Biochemist: The target is an FCP1 homology domain-containing protein, and its site spans helices, a strand and nearby loops.

Target: MRGLAVILHSPRKSSIHYKKMEKVANHHKAPRRFNILLDLDNTLISSLAKHEEKPIFKPRMKQFRWENMEGAYKVFERPGLQEFLDFLFKNFNVSVWTAASKSYAVFIIDEFILKGHPERQLDYVLFSYHCKQSKRLRDTQKALNILKDEFKLLNFNMDRTYIIDDHPEVHSSQPDNCIAVKAFEFADRKSYEDRELELNVRPRLEAILERSIY

Starting minibinder: EDEDEEEDEEDDRLMLSVRFNAAQMRAYYLVYKFFSRLKARFRGNRRALALIFRARRRTVRALFARFREEQARR

Structural biologist: The structures, and every verdict on binding, are computed rather than measured. Each design is compared with the parent, meaning the best design so far.

Biochemist: Binder loop residue Phe20 rests on target Val125 and forms a backbone hydrogen bond with Leu122. Does F20M push affinity up or down?

Structural biologist: Down, by prediction. The binder shifts and Met20 loses both interactions, suggesting that the ring holds this loop in place.

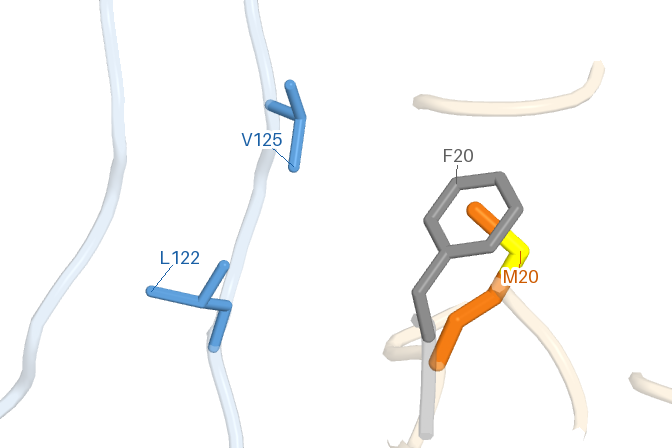
F20M beside target Leu122 and Val125, with the old side chain gray, the new orange and target residues blue. Only one of the repeated predictions is pictured each time, with dashes for its possible hydrogen bonds; the text goes by what most predictions agree on, which may be fewer bonds.

Biochemist: Binder Met15, in the first helix, touches target Val125 and Phe127. Is M15F tolerated?

Structural biologist: Yes, and predicted affinity improves greatly. The pose shifts and Phe15 also reaches target Lys102 and Val106, probably burying more nonpolar surface. This becomes the parent.

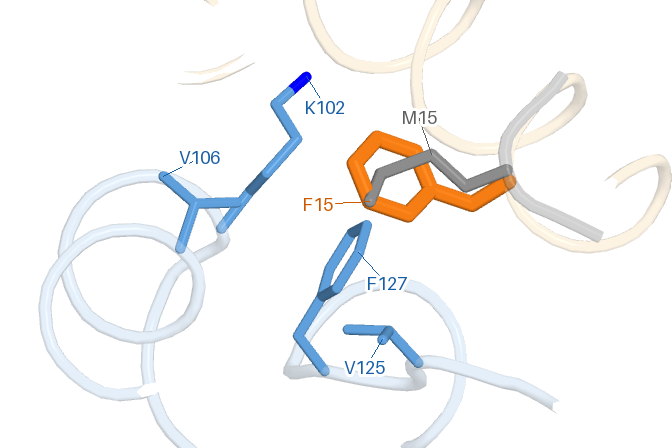
M15F with target Lys102, Val106, Val125 and Phe127.

Biochemist: If the parent acquires F20L, replacing the ring against target Val125, where does binding move?

Structural biologist: Downward, in the model. Leu20 keeps the backbone bond but loses Val125. Like methionine, it seems a poor stand-in for the ring.

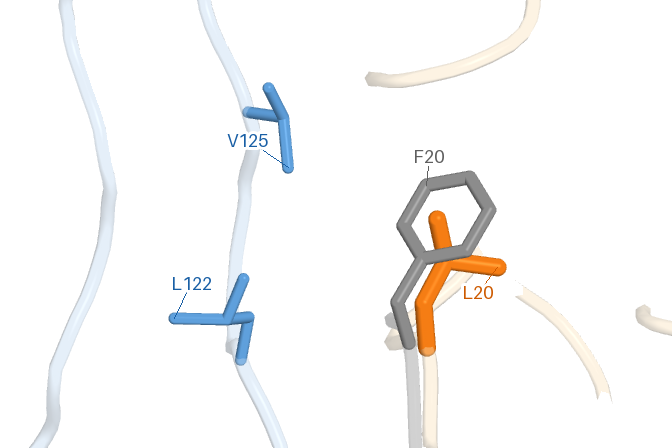
F20L near target Leu122 and Val125.

Biochemist: Binder Arg26 pairs with target Asp110, and binder Tyr28 touches target Lys102 and Val106. Binder Glu7 and Arg37 lack steady partners. Does E7D+R26L+Y28N+R37K raise or lower affinity?

Structural biologist: Predicted affinity falls sharply, and no reliable pose emerges. Losing both a salt bridge and aromatic packing could explain it, though no mutation is isolated.

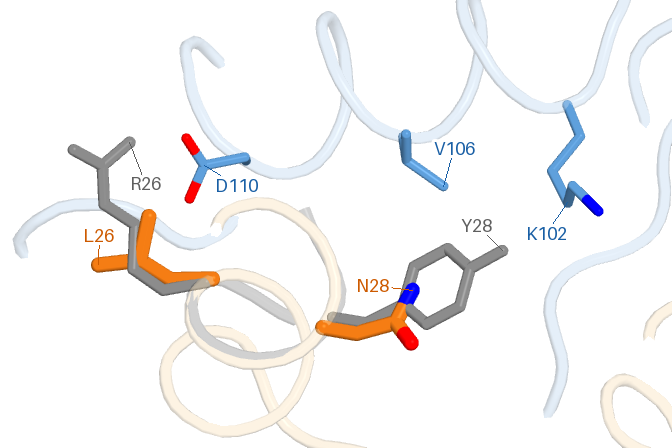
R26L and Y28N laid onto the parent's pose, near target Lys102, Val106 and Asp110.

Biochemist: Binder Phe15 covers the patch around target Val125, and binder Leu16 meets target Leu126, His130 and Phe151. Binder Val18 and Arg37 make little contact. Is F15L+L16P+V18Y+R37L tolerated?

Structural biologist: No, modelled binding is far weaker, with no dependable placement. Proline may disrupt the first helix, but the blame could be shared.

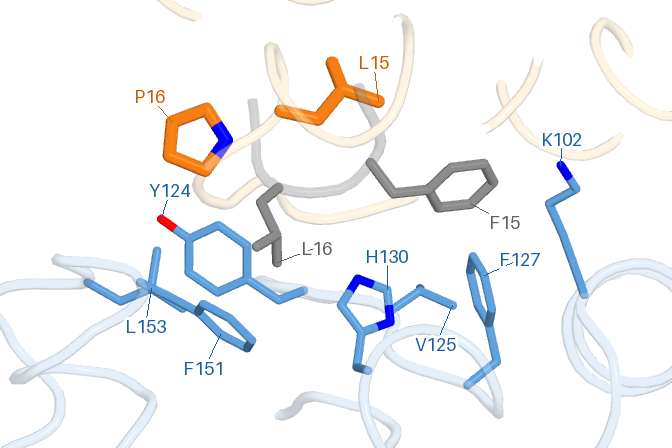
L16P and F15L laid onto the parent's pose, near target Val125, Phe127, His130 and Phe151.

Biochemist: Binder Arg19 and Arg26 pair with target Asp123 and Asp110, while binder Arg13 grazes target Tyr129. Where would R13A+L16P+R19W+R26E, which also replaces that packed leucine, take binding?

Structural biologist: Far downward, by prediction, leaving the pose uncertain. Besides introducing proline, it removes two positive charges facing aspartates, which plausibly adds to the damage.

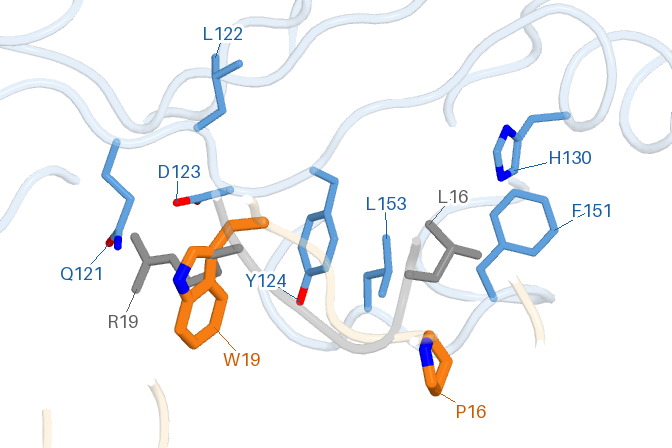
R19W and L16P laid onto the parent's pose, near target Gln121, Asp123, His130 and Phe151.

Biochemist: Binder Asp12 pairs with target Lys102 and touches Phe127 and Tyr129. Binder Phe15 covers its patch, while Lys33 and Leu51 have no steady contact. Up or down for D12G+F15M+K33R+L51A?

Structural biologist: Up, in the model, so this becomes the parent. Gly12's backbone bonds to target His130, and binder Glu7 pairs with target Lys102. Met15 covers less than the ring, Arg33 grazes target Glu70, and Ala51 stays clear. Glycine may let the helix settle closer, but the gain belongs to the set.

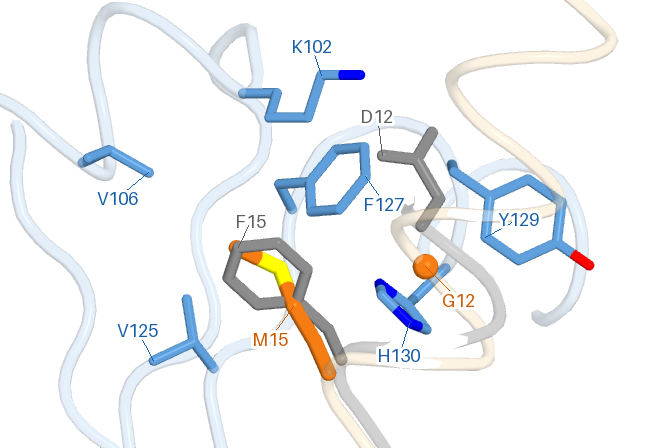
F15M and D12G with target Lys102, Val125, Phe127, Tyr129 and His130.

Biochemist: Is G12L tolerated, given that glycine's bond to target His130?

Structural biologist: No, predicted affinity drops. Leu12 touches target Phe127 and Tyr129, but the pose shifts and the bond disappears. Its bulk probably displaces the helix.

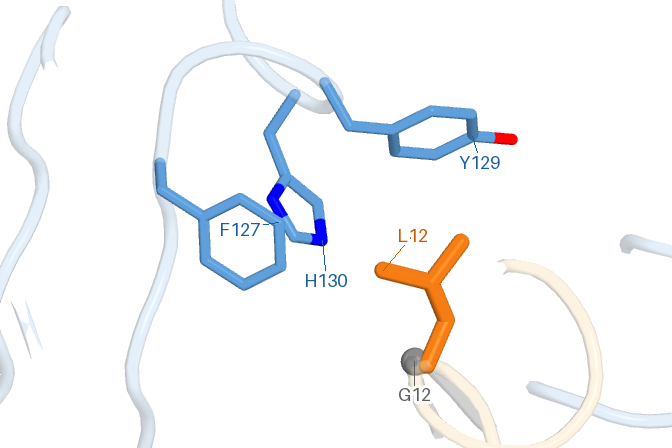
G12L near target Phe127, Tyr129 and His130, with the parent laid onto the new pose.

Biochemist: Binder Ala22, in the second helix, sits against target Leu114. Which way would A22N move binding?

Structural biologist: Steeply downward, the model says. Asn22 hydrogen-bonds to the backbone of target Leu114 and His117, but the binder shifts and its Leu16 leaves the target strand. A larger, polar group seems to fit only at the expense of packing elsewhere.

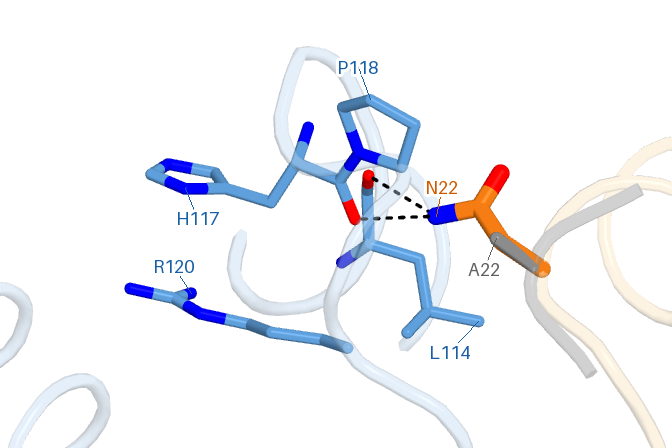
A22N near target Leu114, His117 and Pro118, with the parent laid onto the new pose.

Biochemist: Binder Tyr32 lies against target Lys102 and Ser103. What is your view of Y32D, up or down?

Structural biologist: Up, by prediction. Asp32 forms a salt bridge with Lys102 and a hydrogen bond with Ser103, so a carboxylate apparently suits this polar spot better than a ring. This is the new parent.

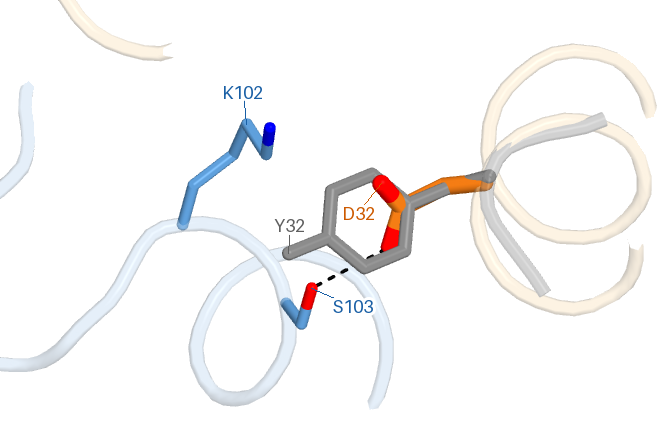
Y32D beside target Lys102 and Ser103.

Biochemist: Binder Arg56, in the third helix, is close to the similarly charged target Lys102. Is R56T tolerated?

Structural biologist: Yes, with computed affinity about unchanged, so the parent stays. Thr56 makes no steady contact. The repulsion goes, but so do salt bridges from binder Glu7 and Asp8, perhaps cancelling the benefit.

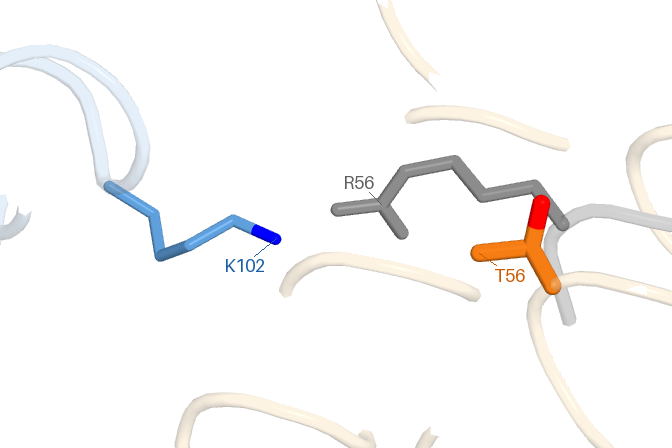
R56T near target Lys102.

Biochemist: Binder Arg13 only brushes target Tyr129. Where would R13M take binding?

Structural biologist: Probably nowhere; the prediction is flat. Met13 is just as peripheral.

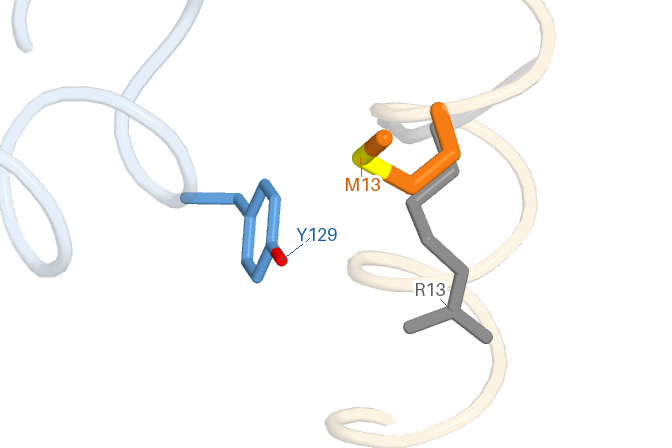
R13M beside target Tyr129.

Biochemist: Binder Asp11 forms a salt bridge with target Lys102. Does D11E raise or lower affinity?

Structural biologist: Neither, it seems from the model. Glu11 keeps the bridge, although binder Asp32 loses its own. Either acid appears to serve.

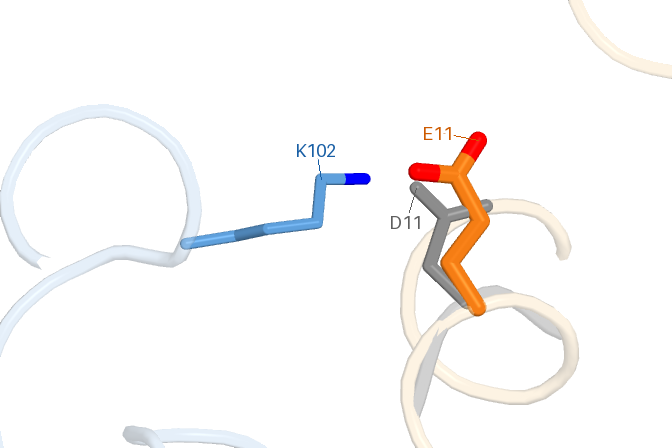
D11E beside target Lys102.

Biochemist: Binder Glu7, Ala22 and Tyr28 meet target Lys102, Leu114 and Val106 respectively, and binder Ser36 grazes target Ser103. Is E7R+A22F+Y28I+S36N tolerated?

Structural biologist: No, the predicted loss is large. Phe22 reaches target Val106, Ile109, Leu114 and Val125, but the pose shifts and the other new residues lack steady contacts. Crowding and charge reversal may both contribute.

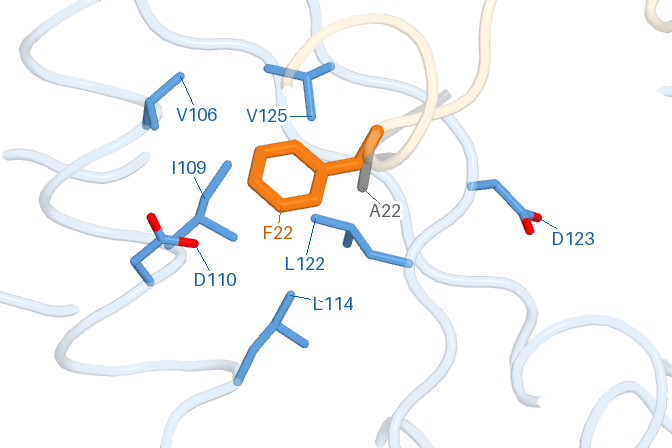
A22F near target Val106, Ile109, Leu114 and Val125, with the parent laid onto the new pose.

Biochemist: Binder Glu9 touches target Tyr129, binder Leu16 sits by target Phe151, and binder Arg19 and Arg26 hold their aspartates. Suppose the parent acquires E9I+L16F+R19K+R26Y?

Structural biologist: Modelled binding stays level. Ile9 and Lys19 preserve the contacts, Phe16 adds target Leu153, and Tyr26 gives up the salt bridge. Gains and losses may balance.

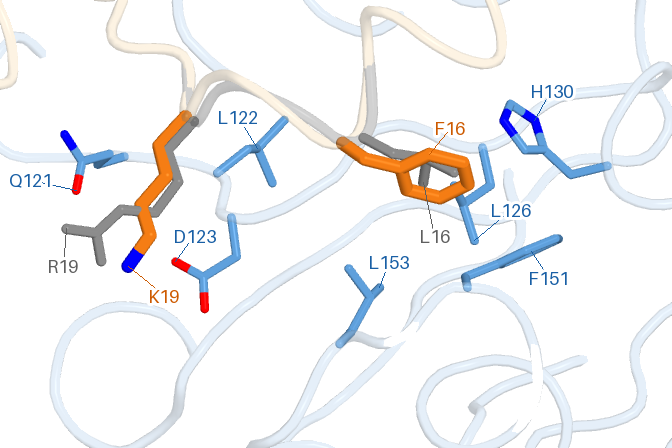
L16F and R19K with target Asp123, Leu126, His130, Phe151 and Leu153.

Biochemist: Does E9Y, replacing the glutamate against target Tyr129, push affinity up or down?

Structural biologist: Neither way, by prediction. Tyr9 keeps that contact, which seems undemanding about side-chain chemistry.

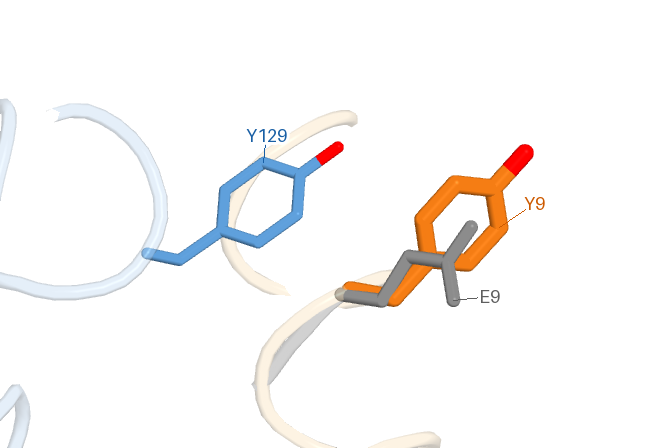
E9Y beside target Tyr129.

Biochemist: Binder loop residue Val18 skims target Asp123 and Tyr124. Is V18S tolerated?

Structural biologist: Yes, expected affinity is much the same. Ser18 skims them too, so this side chain probably contributes little.

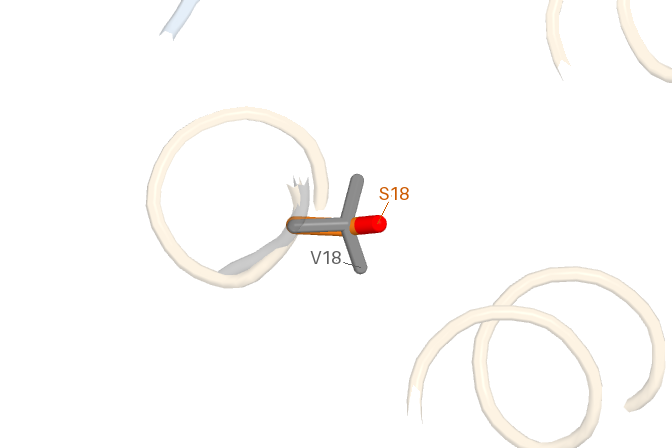
V18S, with no target residue close enough to draw.

Biochemist: And if G12Y replaces the glycine bonded to target His130, where does binding go?

Structural biologist: Downward, in the model. Tyr12 touches target Lys102, Phe127, Tyr129 and His130, yet the backbone bond is lost and binder Met15 leaves target Val125. As with leucine, added bulk seems to cost more than it brings.

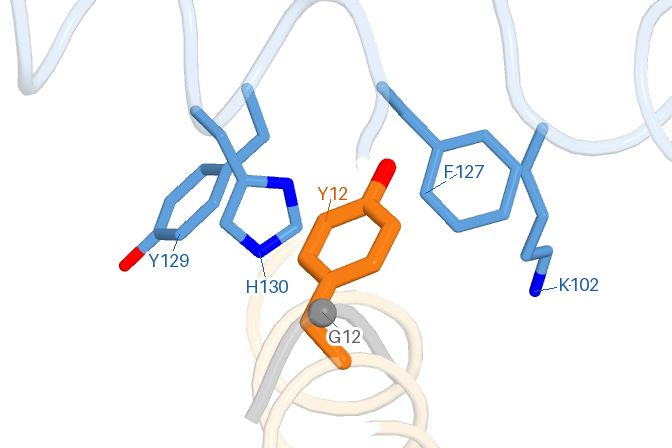
G12Y with target Lys102, Phe127, Tyr129 and His130.

Biochemist: Which design ranks best overall?

Structural biologist: The one carrying D12G+Y32D+K33R+L51A relative to the start, with position 15 back at methionine. It is predicted to bind far better than the start, with a confidently modelled interface.

Its sequence: EDEDEEEDEEDGRLMLSVRFNAAQMRAYYLVDRFFSRLKARFRGNRRALAAIFRARRRTVRALFARFREEQARR

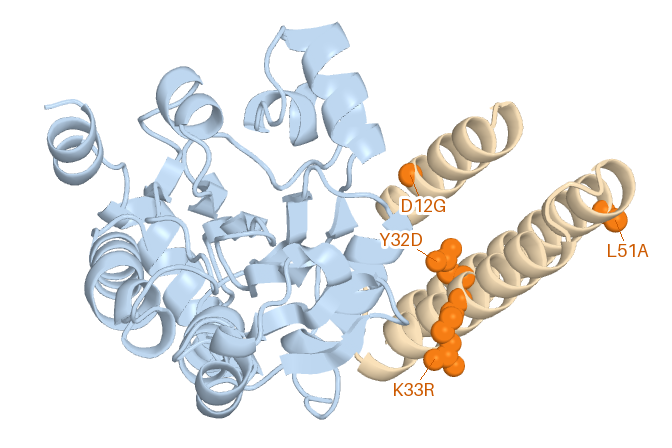
The whole complex, with the target pale blue, the binder pale orange and side chains that differ from the start as orange spheres.

Biochemist: So what does this target want from a binder?

Structural biologist: The predictions favor acids around target Lys102, supplied by binder positions 7, 8, 11 and 32, next to a hydrophobic centre. There, binder Phe20 rests on target Val125 and bonds to the backbone of Leu122. Binder positions 15 and 16 suit large nonpolar residues: phenylalanine beats methionine at 15 in the one direct comparison, although the best design has methionine.

The binder's Met25, Tyr28 and Tyr29 cover the target helix around Val106, while its Arg19 and Arg26 pair with target Asp123 and Asp110, though none of these is varied alone. Small residues are favored at binder positions 12 and 22, glycine and alanine respectively, whereas 9, 13 and 18 are permissive. The predictions argue against bulk at 12 or 22, against losing the ring at 20 and, from combined mutations only, against proline at 16.